The target was a NifU C-terminal domain-containing protein from Myxococcota: MDQADALVELLTKIAVPLITIDGGTLHVVEATPARVHLHLGGTYAGCPGNAFVESHLLAPLVRAVFPDATLQVTSGRLRHEGARRLGPATEPMPERTVVLI

The starting design was a 92-residue minibinder: GEERKRRKARLLKRQLIEAMSKLIDVARKAGGSMSNEELVEFIADAFAKLARALWKKFESAGDSPEDPAEIEAAARRIADRFIDDMKKRLGQ

The site was a mostly helical surface with a hydrophobic center. Binder helix 1 lay against target I14, L18, F52, H56, L57, P60, L61 and A64, while binder K13 made polar bonds to target D22 and Y44. Helix 2 covered target M1, A6, E9 and L10 and also reached target I14 and L18.

Nothing was assayed; every structure and every effect on binding was a computed prediction. Each variant was made from, and compared with, the best design so far, called the incumbent. Residues below belong to the binder unless marked as the target's.

## Variant 1: R14Q, V40I

For R14Q with V40I, the predicted binding verdict was strongly unfavorable. R14 had rested on target F52, and V40 against target A6, E9 and L10. Isoleucine may have crowded that spot, but the variant could not be placed reliably, so the cause stayed uncertain.

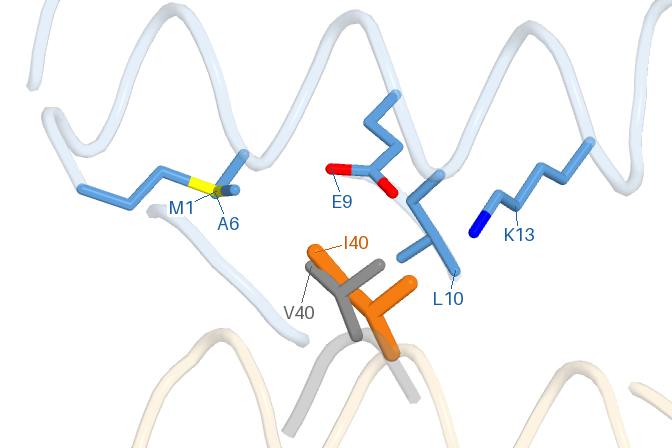
V40I is shown near target A6, E9 and L10, with the old side chain gray, the new one orange and target residues blue. In every panel, a dashed line is a polar contact in that particular model; the text counts only contacts that most of the models share.

## Variant 2: R14K, M20F, L39E

R14K, M20F and L39E were flagged for a large predicted affinity loss, and no dependable complex emerged. M20 had touched target I14, and L39 had grazed target A64. A rigid ring or a new charge could each have disturbed this nonpolar region.

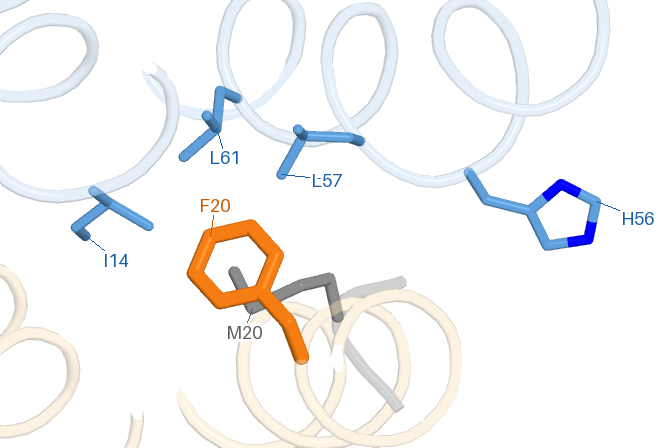
M20F is shown with target I14, H56, L57 and L61.

## Variant 3: E37L, F47M

With E37L and F47M, the modelled association deteriorated sharply, leaving the binder's position unresolved. Leucine lacked the polar group to match E37's hydrogen bond with the backbone of target M1. Methionine may also have covered target I14 and L18 less well than the F47 ring.

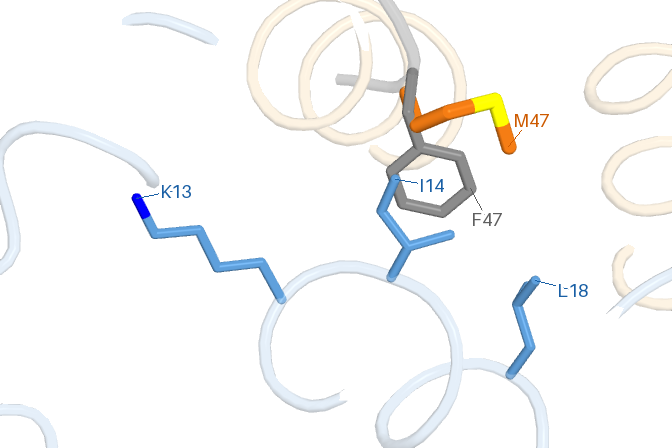
F47M is shown with target K13, I14 and L18.

## Variant 4: I17V, I24V, I43E

I17V, I24V and I43E modified the binder, and its predicted affinity fell steeply. The three isoleucines had met target F52, H56 and L57; target P60, L61 and A64; and target L10, respectively. No credible binding arrangement remained, plausibly because two hydrophobic contacts shrank while the third became charged.

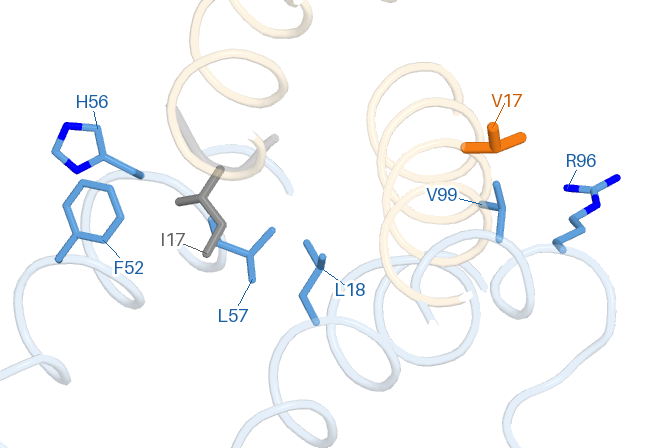
I17V is overlaid on the earlier design's pose, near target F52, H56 and L57.

## Variant 5: E41D, A44Q

On E41D and A44Q, the computed verdict was unfavorable. The shorter D41 lost a glancing contact with target K13, while Q44 leaned on that lysine, which alanine had only brushed. I17 and L39 gained packing too, so the contacts did not explain the decline.

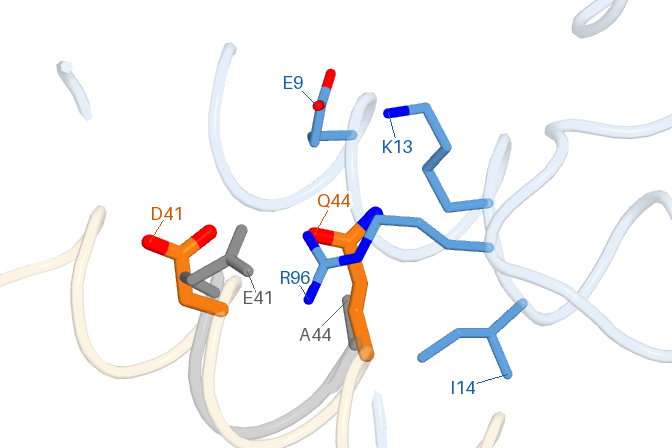
A44Q and E41D are shown with target E9, K13 and I14.

## Variant 6: I24S, F47Y, A48L

I24S, F47Y and A48L drew a flag for a predicted loss of affinity. S24 hydrogen-bonded to the backbone of target P60 but no longer reached target L61 or A64. Y47 kept phenylalanine's partners, and L48 made no lasting contact. Reduced packing at 24 may have contributed, as may the loss of binder K13's bond to target Y44.

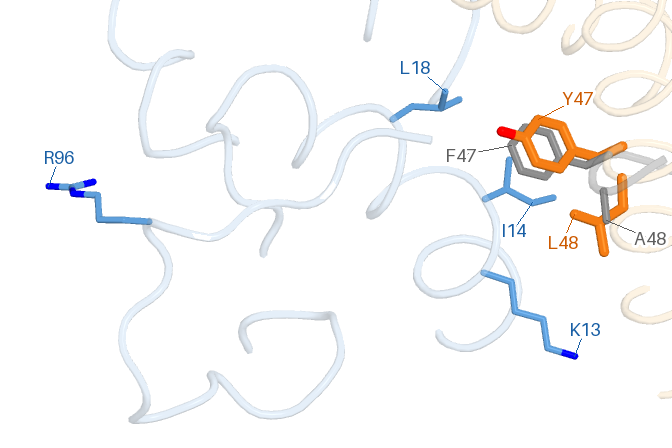
F47Y and A48L are shown with target K13, I14 and L18.

## Variant 7: R14E, F47I, R52E

With R14E, F47I and R52E, predicted binding weakened greatly, and no trustworthy placement was found. The ring that had covered target I14 and L18 was gone. Two charges were also reversed, one beside target F52 and one outside the interface, so no single cause stood out.

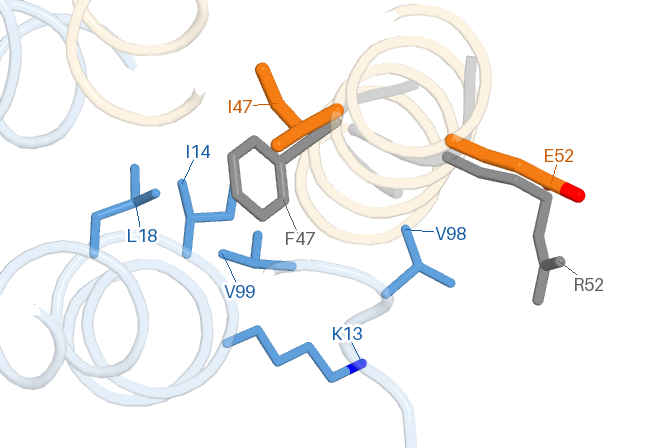
F47I and R52E are shown with target I14, L18, V98 and V99.

## Variant 8: A9Y, K13E, R28V

After A9Y, K13E and R28V, computed affinity dropped far below the incumbent's. Y9 only skimmed the target, and V28 still met target A64. K13E was the likeliest cause: lysine had formed a salt bridge with target D22 and hydrogen bonds to target Y44 and the target L18 backbone. Glutamate lost these and set its negative charge beside that aspartate.

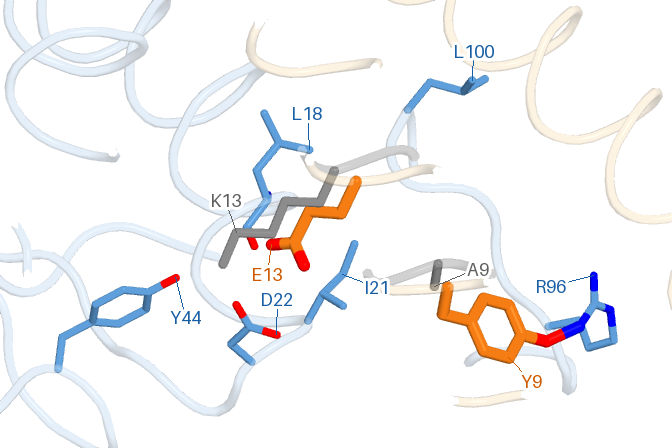
K13E and A9Y are shown with target I21, D22, Y44 and R96.

## Variant 9: I24F, E37H, E41Y

For I24F, E37H and E41Y, the modelled verdict was heavily unfavorable, with no reliable complex to inspect. Phenylalanine may have been too bulky against target P60 and L61, and histidine may have failed to replace E37's bond to target M1.

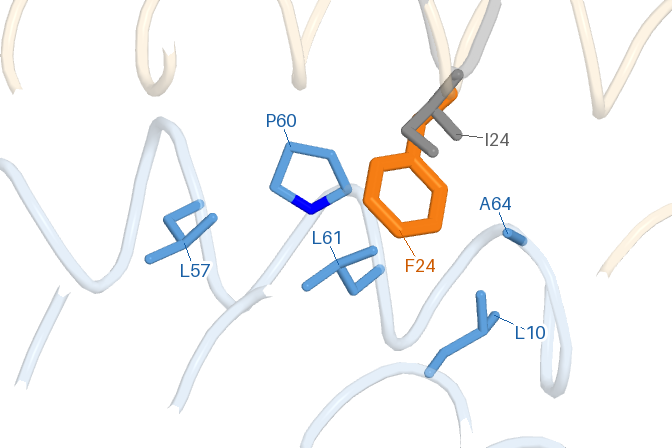
I24F is overlaid on the earlier design's pose, near target P60, L61 and A64.

## Variant 10: R14E, I17E

R14E and I17E were flagged for a severe predicted affinity loss, and the binder found no convincing position. Both original residues had contacted target F52, with I17 also against target H56 and L57. Burying a carboxylate there would probably shed water without gaining a compensating partner.

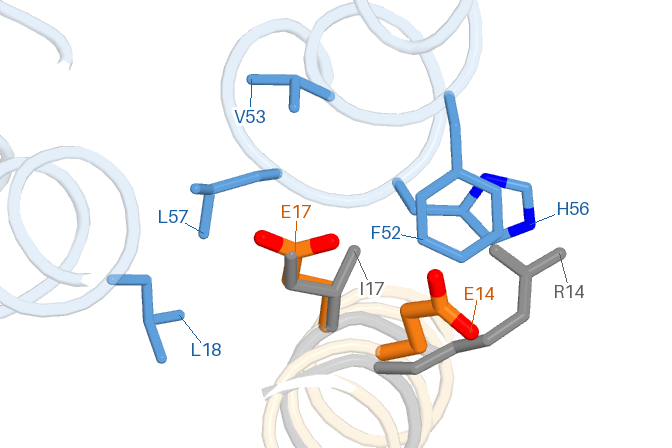
I17E and R14E are shown with target F52, H56 and L57.

## Variant 11: R10N, I17V

With R10N and I17V, the modelled association weakened, so the starting design remained the incumbent. V17 kept the same three partners, and N10, like arginine, only grazed target D22. Valine may have filled its space less fully, or removing the positive charge may have cost some longer-range attraction.

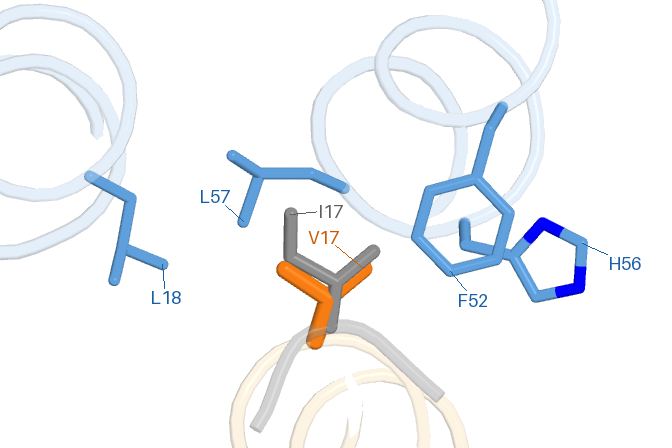
I17V is shown with target L18, F52, H56 and L57.

## Variant 12: R28I, P68D

R28I and P68D altered the binder, and its predicted affinity rose. R28 had touched target A64, whereas I28 also lay against target R63. D68, in helix 3, had no steady target partner. Salt bridges appeared from D25 to target R63 and from R10 to target D22, and M20 reached target L57, although R14 left target F52.

Removing a positive charge near target R63 plausibly let helix 1 settle better, though neither mutation was tested alone. Both were carried forward in the new incumbent.

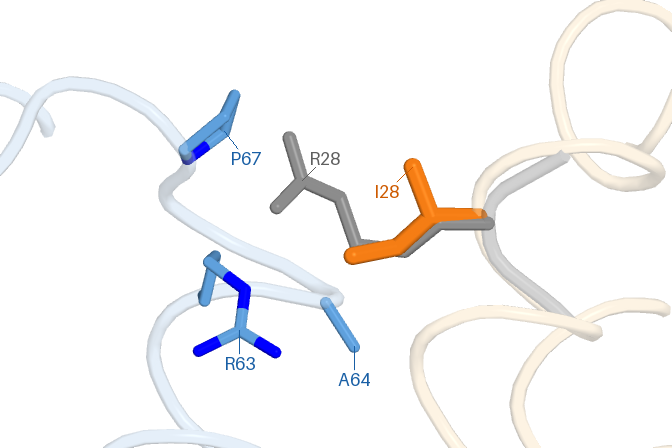
R28I is shown with target R63, A64 and P67.

## Variant 13: E18L, D25Q, I43L

On E18L, D25Q and I43L, the predicted verdict was favorable. Binder L18 offered target F52 a nonpolar neighbor in place of an acid, and L43 retained the contact with target L10. R14, S21 and A44 gained packing against target F52, H56 and K13, respectively.

Both recently gained salt bridges disappeared, as did M20's contact with target L57, suggesting that better packing elsewhere outweighed them. The three mutations, whose effects could not be separated, all joined the incumbent.

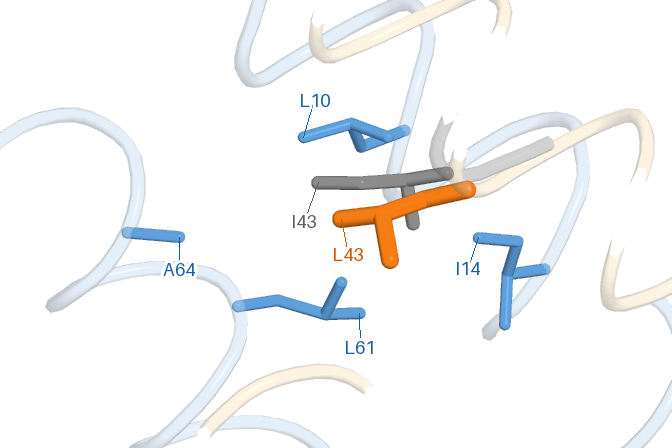
I43L is shown with target L10, I14, L61 and A64.

## Variant 14: I24T, A48D

I24T and A48D registered little change in predicted affinity and were not kept. Threonine, branched near the backbone like isoleucine, preserved the contacts with target P60 and L61, which may explain the tolerance. Position 48 stayed out of steady contact.

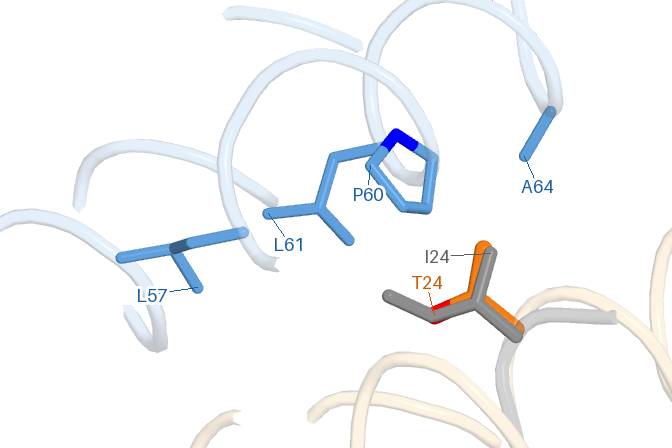
I24T is shown with target P60, L61 and A64.

## Variant 15: I24L, L39G

With I24L and L39G, the computed association deteriorated greatly. L24 traded target L61 for target A64, which position 39 no longer reached. S21 and I28 also lost contacts. Glycine may have left a cavity and loosened helix 2, while leucine's different branching may have shifted helix 1.

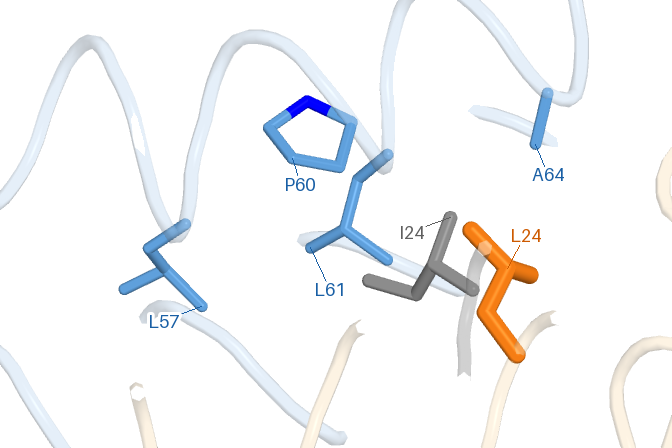
I24L is shown with target P60, L61 and A64.

## Variant 16: E37R, A48V

After E37R and A48V, predicted affinity held about steady, and the incumbent stayed. R37 lost the hydrogen bond to target M1 and merely brushed target M1 and E9, while V48 found no lasting partner. That peripheral bond therefore appeared dispensable.

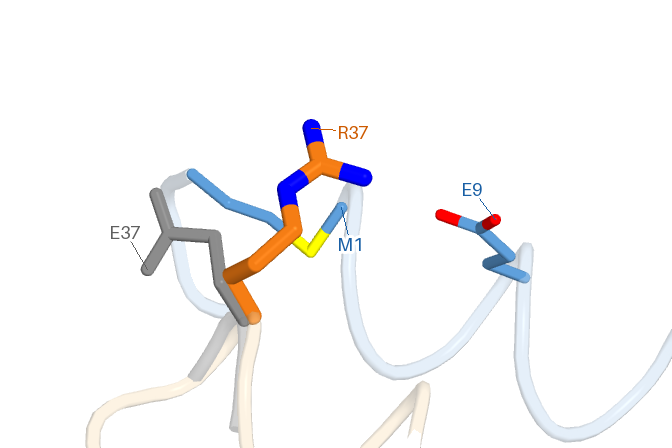
E37R is shown with target M1 and E9.

## Variant 17: S21D, N36H, L43K

For S21D, N36H and L43K, the predicted verdict was strongly unfavorable, and the binding geometry was unresolved. S21 had touched target H56, N36 had bonded to the target M1 backbone, and L43 had rested on target L10. Charge at 43 was one plausible cause, echoing I43E, but neither substitution was tested alone.

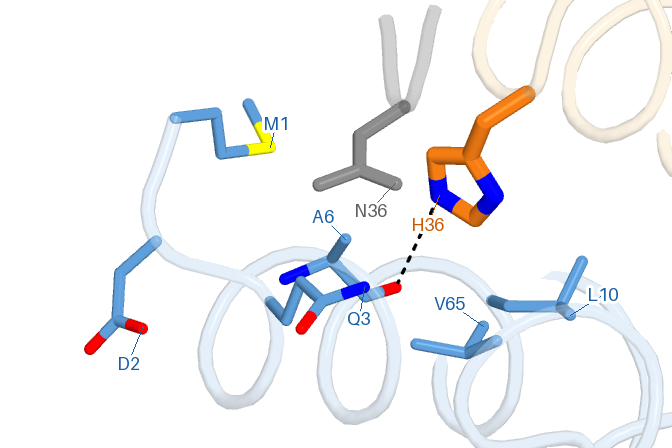
N36H is shown with target M1, D2, Q3 and A6.

## The resulting design

Variant 13 was the best overall, with predicted binding far better than at the start. It carried E18L, D25Q, R28I, I43L and P68D: GEERKRRKARLLKRQLILAMSKLIQVAIKAGGSMSNEELVEFLADAFAKLARALWKKFESAGDSPEDDAEIEAAARRIADRFIDDMKKRLGQ

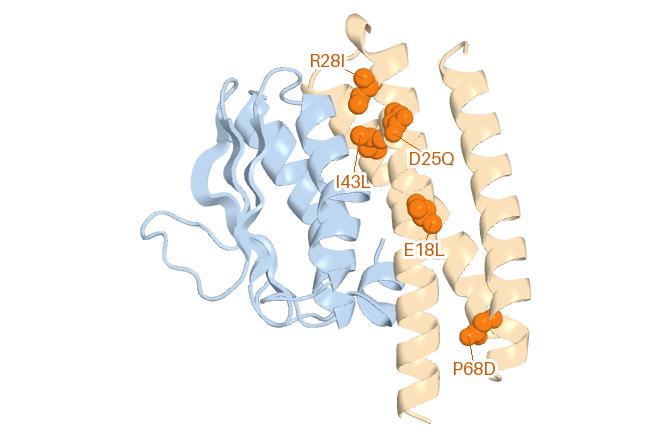
The final complex is shown with the target pale blue, the binder pale orange and the mutated side chains as orange spheres.

The predictions favored a continuous hydrophobic face across two binder helices. On helix 1, that meant I17 and L18 against target F52, M20 against target I14, a compact branched residue such as isoleucine or threonine at 24, and I28 beside target R63 and A64. On helix 2, it meant L39 against target A64, V40 and L43 against target L10, and F47 over target I14 and L18. Binder K13 appeared to be the main polar anchor, offering a positive charge to target D22, whereas positions 37 and 48 could tolerate change.

The predictions disfavored variants with an acid at 13, a charge at 17, 39 or 43, a bulky ring at 20 or 24, glycine at 39, or no aromatic ring at 47. Because mutations always came in groups, each of these preferences remained an inference.